Mutating a minibinder against a bacterial N-acetyltransferase domain

The surface this binder covers belongs to an N-acetyltransferase domain-containing protein from Bacilli. It combines strands, the helices beside them, and a glycine-containing loop, offering both hydrophobic side chains and exposed backbone.

Target sequence: MITAKRVEIPKELDDAFFVRQKVFVDEQDVPVHLEMDEYDQSAVHFVAYDDEMPIGAGRIREPEPGVAKVERVCILPQYRGKHLGNLMMETMESYAREASLTTVKLNAQSYAVPFYEKLSYQITSPEFMDAGIPHRAMEKNL

Starting binder, 63 residues: MSFEEKFKKMSSEEQLELLYRLARSGAGPKRTRKLIKYLIERTKDPEIKDEAEELYFEMSSDF

In silico complex, binder last:
């Protein structure tokens, strides 16, 4: 059974980092020191499981009062194409509502903008380059 | 004929099915993302476009 939840114990945090390492470091060649950063200590983390196997991760920072900045959303390769990206976003938004945060912000790769628009996010910046990939800032009022 | 030339001759449905297999392999993520972009830009099937956009999201994972 596939579930997603907020990280509540150290084991679940280790599981979230396991998925992030597999996707960002191992698959996508992101240097570890850029993938893991100072915000991991204060962020709220999320993990998805297939039974006991960690398969997805994400995090929320609060860069300013009332704002949930969604980052590091990832799904293990073998679980892609099963709408688990939607599950992660739903789980993280539900937490943000429960925590009385009013705005979700993220930076989307431009080709993923329509995916976020179907989730009621709107573009809030001109296109900008990050690591050679075009992005747009987006936000959603909860 | 190159792999990319063969890919471009496939139907959108065949392209999407191949892209699921490539995305699940974990091999060559940059190449896979380029092929997903090609499908998104070319397909006239809105359901296939929606699926490809979600797959791109899962492949890129803005960190």
């Amino acid at each position: 059974m596939i579930t997603a939840k907020r990280v509540e114990i150290p084991k679940e945090l280790d599981d979230a980092f396991f998925v992030r390492q597999k996707v960002f470091v191992d698959e996508q060649d992101v240097p570890v020191h850029l993938e893991m950063d100072e915000y991991d200590q204060s962020a709220v983390h999320f993990v998805a499981y297939d039974d006991e196997m960690p398969i997805g991760a994400g995090r929320i920072r609060e860069p300013e009062p009332g704002v949930a900045k969604v980052e590091r959303v990832c799904i293990l390769p073998q679980y892609r194409g099963k709408h688990l990206g939607n599950l992660m976003m739903e789980t993280m938004e539900s937490y943000a509502r429960e925590a009385s945060l009013t705005t979700v912000k993220l930076n989307a790769q431009s080709y993923a903008v329509p995916f976020y628009e179907k989730l009621s996010y709107q573009i809030t910046s001109p296109e900008f380059m990050d690591a050679g990939i075009p992005h747009r800032a987006m936000e959603k009022n909860l | 004929m190159s792999f990319e030339e063969k890919f471009k001759k496939m139907s959108s449905e065949e392209q999407l099915e191949l892209l699921y297999r490539l995305a699940r392999s974990g091999a060559g993520p940059k190449r896979t993302r380029k092929l997903i972009k090609y499908l998104i830009e070319r397909t006239k099937d809105p359901e296939i476009k929606d699926e490809a956009e979600e797959l791109y999201f899962e492949m890129s994972s803005d960190f």

The binder lays its fourth helix and short tail across this surface, with support from helices 2 and 3. All structures and outcomes here come from prediction, not measurement. Each trial mutates the template, meaning the best binder so far, and is compared with it.

Trial 1. Would F57M with S61G be predicted to disrupt binding? Result: No, it looks undisturbed, and the template stays. In helix 4, M57 keeps the phenylalanine's contacts with target V73, G85, F115 and Y116, trading M89 for A112. In the tail, G61 loses the serine's hydrogen bond to the target's V73 backbone. Their separate effects could be small or could cancel.

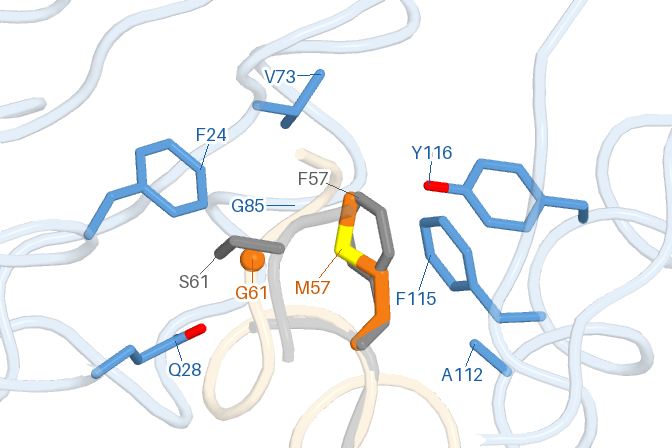
F57M and S61G near target V73, F115 and Y116, with old side chains gray, new ones orange and target residues blue. Each close-up shows one of several predicted models, with close polar atoms joined by dashes; the text counts only contacts that most of the models share.

Trial 2. Would the S60N variant be expected to bind less well than the template? Result: Yes, weaker binding is predicted. S60, ending helix 4, rests against target Q109, whereas asparagine only grazes its neighbors. The larger amide may fit this spot poorly.

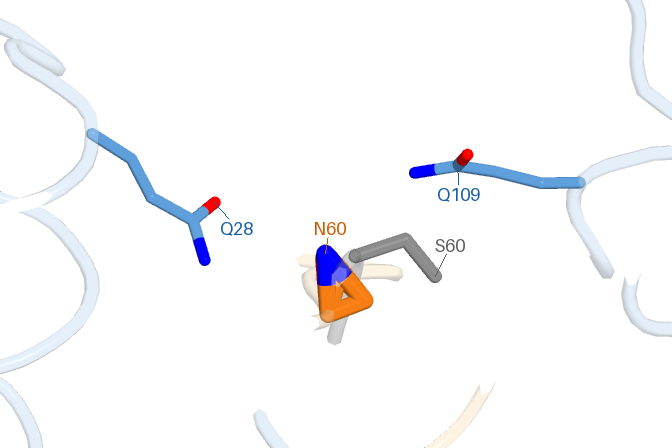
S60N beside target Q28 and Q109.

Trial 3. Predicted gain, loss or no change from K37W with E41F? Result: Loss. Both helix 3 positions originally touch target Y111. W37 still does, but F41 gives up the glutamate's hydrogen bond and finds no lasting contact. Binder Y56 also loses its bond to target Q109. These missing polar contacts may explain the drop.

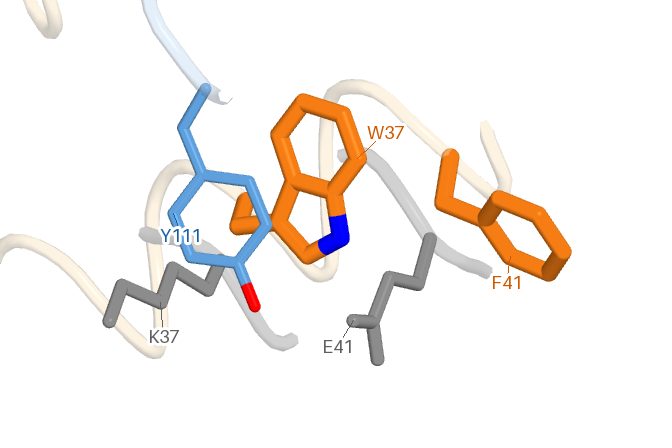
K37W and E41F around target Y111.

Trial 4. Do A23W and Y56I make a better binder in the model? Result: No, a far worse one, with no reliable placement on the target. In the template, the backbone of A23 in helix 2 bonds to target R80, while Y56 in helix 4 bonds to target Q109 and leans on Y111. Tryptophan may crowd the first site, and isoleucine lacks a hydroxyl for the second.

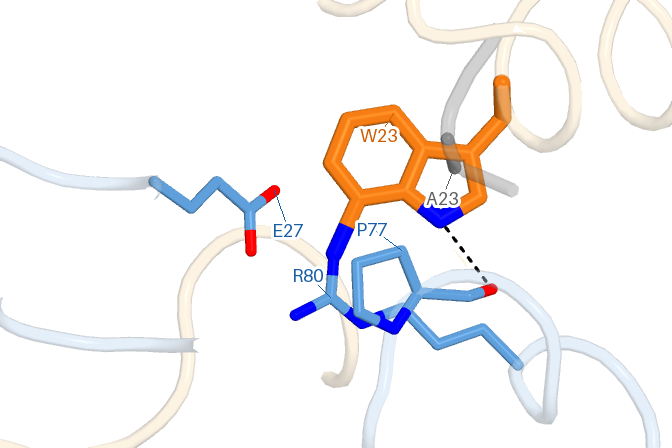
A23W near target E27, P77 and R80.

Trial 5. How do E53K and S61E look for predicted binding? Result: Very poor; the complex can no longer be modelled with confidence. E53 in helix 4 forms a salt bridge with target K118, which lysine would turn into repulsion. S61E puts a longer, charged group where serine bonds to the target's V73 backbone. Either could be responsible.

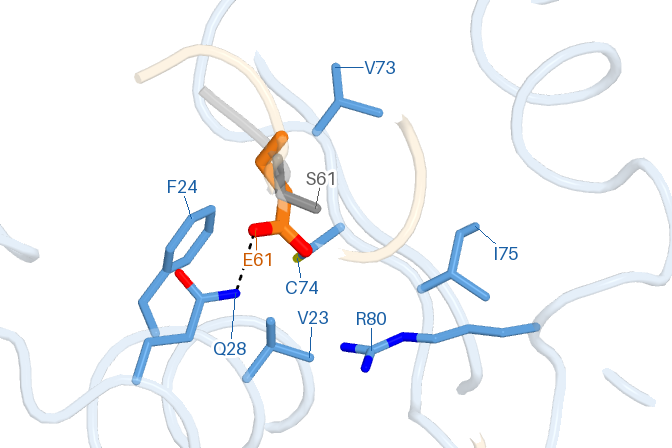
S61E among target F24, Q28, V73 and R80.

Trial 6. I need a binder predicted to be at least as good as the template. Does R24Q with S61G clear that bar? Result: Yes, it matches it, without replacing it. In helix 2, Q24 keeps arginine's contacts with target P77, Q78 and the R80 backbone while removing a positive charge near target K82. G61 again gives up serine's hydrogen bond.

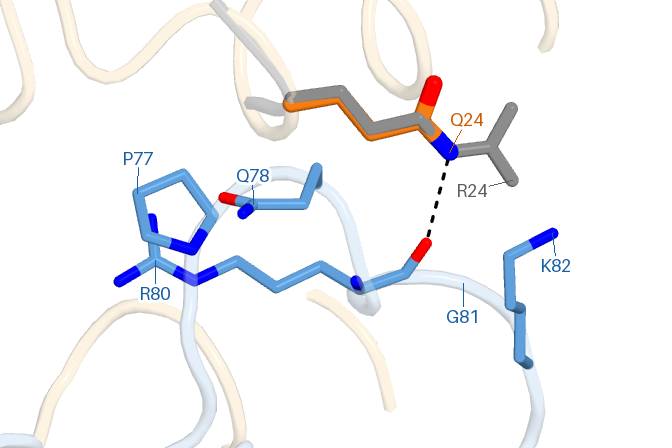
R24Q beside target P77, Q78, R80 and K82.

Trial 7. Would R24K with D62E disrupt modelled binding? Result: Yes, it is predicted to weaken. K24 still touches target P77 and Q78 but loses the bond to the R80 backbone that arginine and glutamine both make. In the tail, E62 adds backbone pairing with target V73 but drops aspartate's bond to Q109. Conserving charge apparently is not enough.

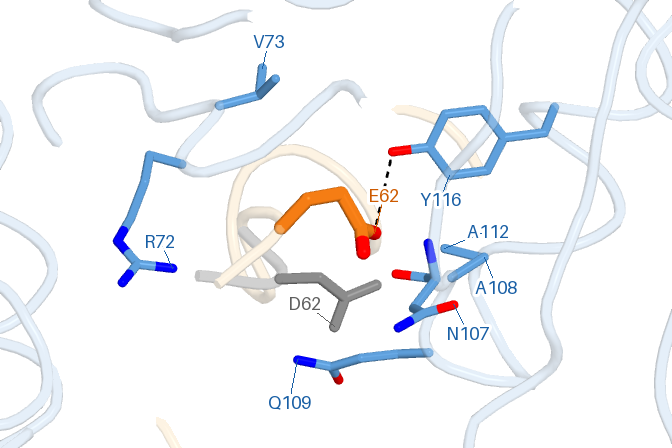
D62E near target R72, V73 and Q109.

Trial 8. Would the variant with F57M alone be expected to bind less well than the template? Result: No; better binding is predicted, and it becomes the template. Methionine touches the same target residues as phenylalanine: V73, G85, M89, F115 and Y116. Its flexible chain may settle more comfortably into this hydrophobic pocket, and neighboring binder E58 gains contact with target G85. In trial 1, S61G apparently masked the benefit.

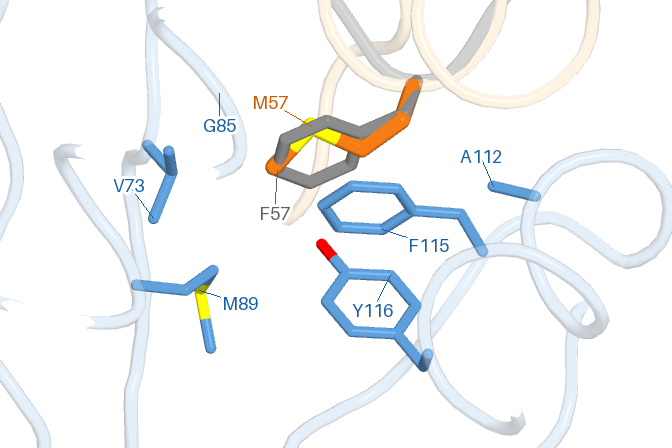
F57M among target V73, M89, F115 and Y116.

Trial 9. Computed gain, loss or no change from Y20L with E41D? Result: Gain, and both mutations join the template. In helix 2, L20 largely withdraws from target G81, which tyrosine touched. D41 keeps glutamate's hydrogen bond and contact with target Y111, and binder F63 now reaches target F24. The contacts do not clearly explain the gain or show which mutation provides it.

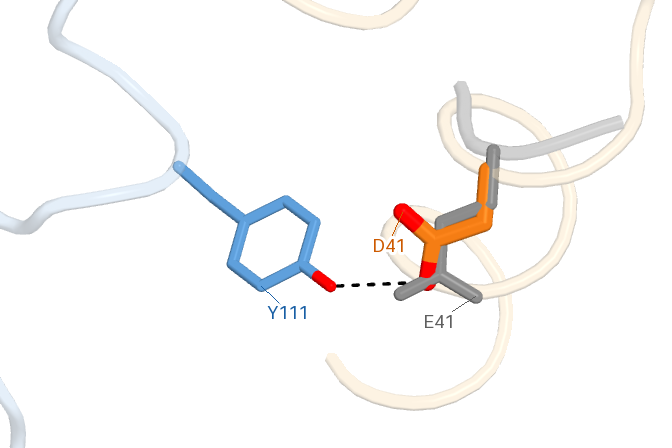
E41D beside target Y111.

Trial 10. Does F63R make this a better binder by prediction? Result: No, it is no different, so F63 stays. At the tail's tip, arginine retains contact with target F24, V30 and R72, and adds a salt bridge to E35 and a bond to the L34 backbone. Its positive charge near target R72 may offset those additions.

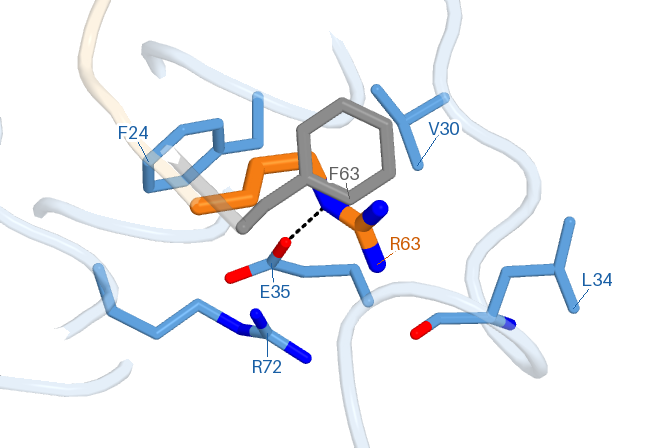
F63R among target F24, V30, E35 and R72.

Trial 11. How does K9A look for predicted binding? Result: Unremarkable, with computed binding unchanged, and it is not kept. Neither lysine nor alanine at this helix 1 position has a persistent contact with the target.

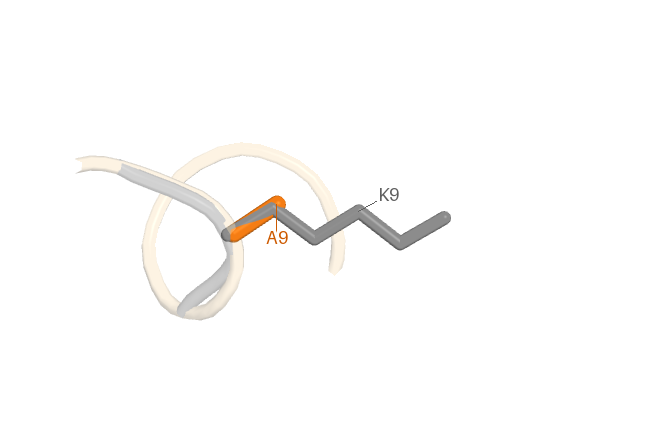
K9A, with no target residue near enough to draw.

Trial 12. Does M59V with D62N clear the bar of the template's predicted binding? Result: Yes, it draws level, and the template stays. In helix 4, V59 keeps the backbone bond to target Q28 but loses methionine's contact with R80. N62 extends the backbone pairing from target R72 to V73 and bonds to Y116 and the N107 backbone. The loss and gains may balance.

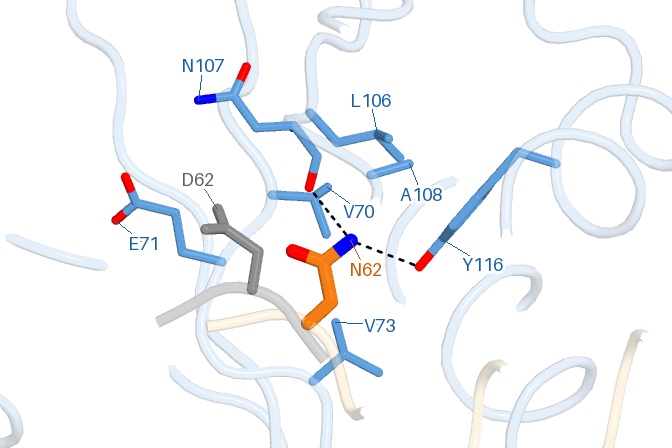
D62N near target V73, N107 and Y116.

Trial 13. Would E58Q with D62Y be expected to disrupt binding? Result: Yes, modelled binding suffers. E58 bonds to the backbone of target G81, L84 and G85, where amide NH groups likely welcome a negative charge. Neutral Q58 keeps only the G81 bond. Bulky Y62 loses the backbone pairing with target R72, and binder F63 slips off target F24 and R72. Both mutations are plausible causes.

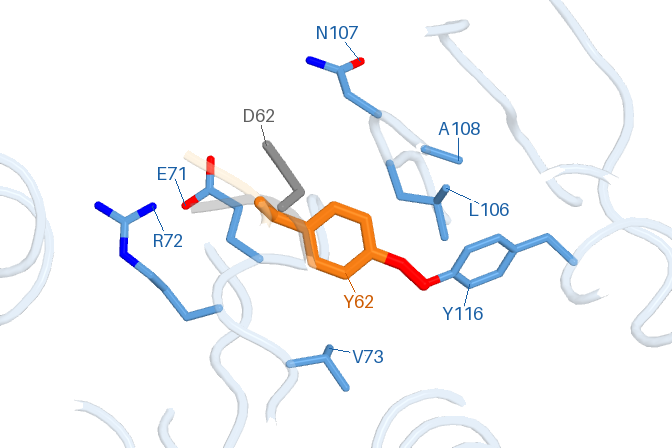
D62Y near target R72, V73 and Y116.

Trial 14. Would the variant with D62N alone be expected to bind less well than the template? Result: No, comparable binding is predicted, and the template stays. Here N62 only brushes target R72, N107 and Y116, without aspartate's backbone pairing or the bonds seen in trial 12. Its fit seems to depend on nearby binder residues.

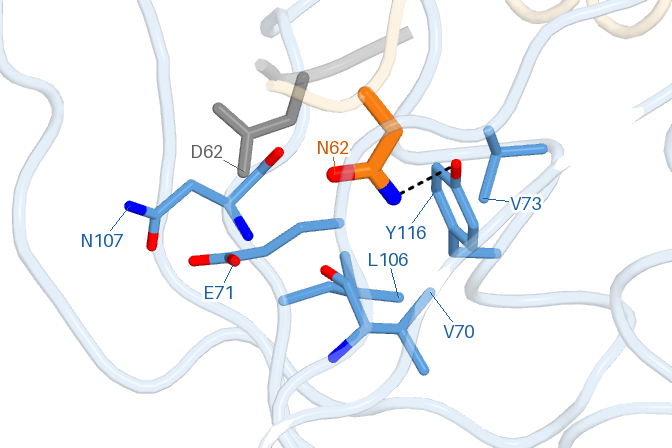
D62N beside target E71, N107 and Y116.

Trial 15. Predicted gain, loss or no change from E58R with F63V? Result: A large loss, leaving no trustworthy binding arrangement. Arginine reverses the charge facing the backbone of target G81, L84 and G85. Valine shortens the side chain that spans target F24, V30 and R72. Both could hurt.

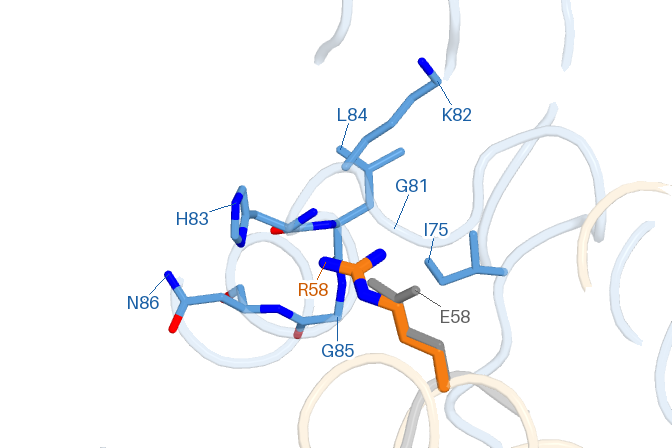
E58R, overlaid on the template's pose, near target G81, L84 and G85.

Trial 16. Do S61G and D62N together make a better binder in the model? Result: Yes, and both enter the template. G61 surrenders serine's contact with target F24 and its bond to the V73 backbone. N62 pairs with the backbone of target R72 and V73 and bonds to Y116 and the N107 backbone, while binder S60 gains a backbone bond to target Q28. Since D62N alone brings no gain, glycine's flexibility may help the asparagine settle.

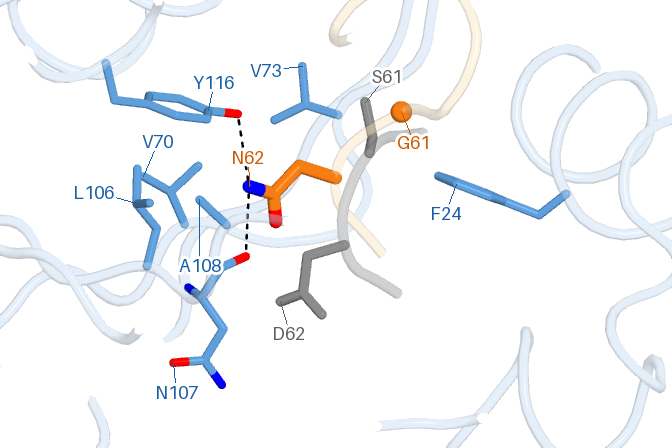
S61G and D62N near target F24, V73, N107 and Y116.

Trial 17. How does R24Q alone look for predicted binding? Result: Much the same, so R24 stays. Glutamine preserves the contacts with target P77 and Q78 and the bond to the R80 backbone. Removing the like charge near target K82 seems to matter little.

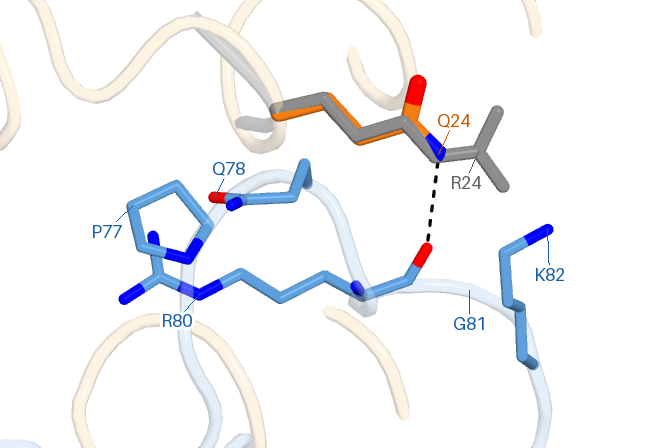
R24Q next to target P77, R80 and K82.

Trial 18. Does A23E with I40M at least equal the template's predicted binding? Result: No, it falls far short, and its position on the target becomes uncertain. Glutamate adds bulk and charge where binder A23 approaches target R80, and methionine replaces the branched helix 3 side chain against target Y111. As in trial 4, crowding at position 23 is plausible but untested alone.

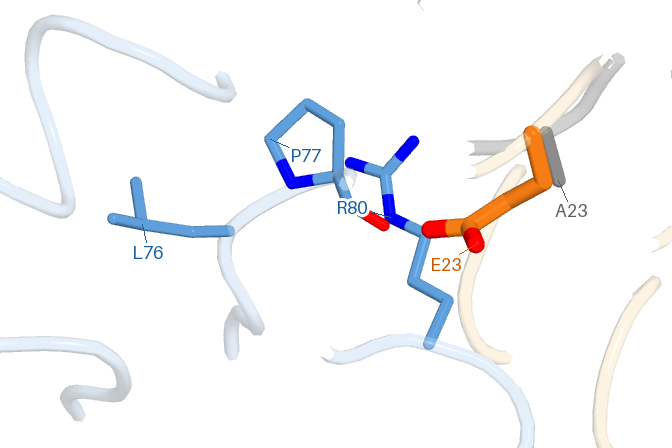
A23E, overlaid on the template's pose, near target L76, P77 and R80.

Trial 19. Would S60A with F63I disrupt computed binding? Result: Yes, it deteriorates. A60 touches target Q109 but loses the backbone bond to Q28. I63 still reaches target F24, yet no longer lies against V30, E35 or R72, suggesting it is too short to cover this patch.

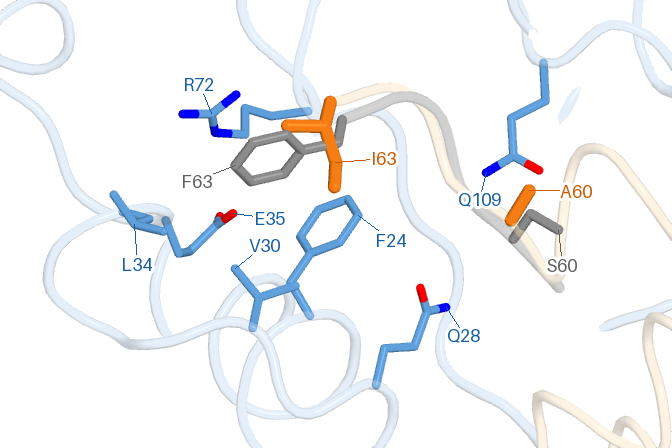
S60A and F63I near target F24, Q28, V30 and R72.

The best design overall comes from trial 16 and carries Y20L, E41D, F57M, S61G and D62N. It is predicted to bind far better than the start, with a confidently modelled interface.

Final binder: MSFEEKFKKMSSEEQLELLLRLARSGAGPKRTRKLIKYLIDRTKDPEIKDEAEELYMEMSGNF

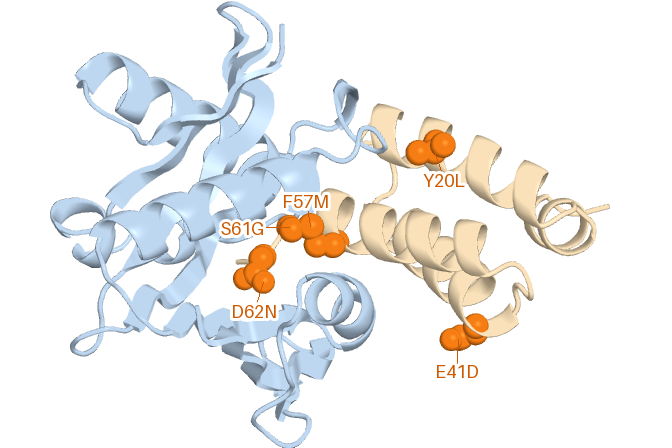
The final complex, with the target pale blue, the binder pale orange and side chains changed from the start as orange spheres.

The predictions favor an interface carried by the binder's fourth helix and tail. At 57 they prefer flexible, hydrophobic methionine for the pocket lined by target V73, F115 and Y116. They support glutamate at 58 for the target's G81, L84 and G85 backbone, and at 53 for target K118. In the tail they favor glycine at 61 combined with asparagine at 62, and a large side chain at 63, phenylalanine or arginine, across target F24 and V30.

Around the edges, they favor keeping binder Y56 beside target Q109, an acidic residue at 41 bonding to target Y111, and arginine or glutamine at 24 bonding to the target's R80 backbone. Asparagine at 60 is disfavored. So, on the less certain evidence of paired mutations, are larger residues at 23, positive charge at 53 or 58, glutamate at 61, glutamate or tyrosine at 62, and short, branched side chains at 63.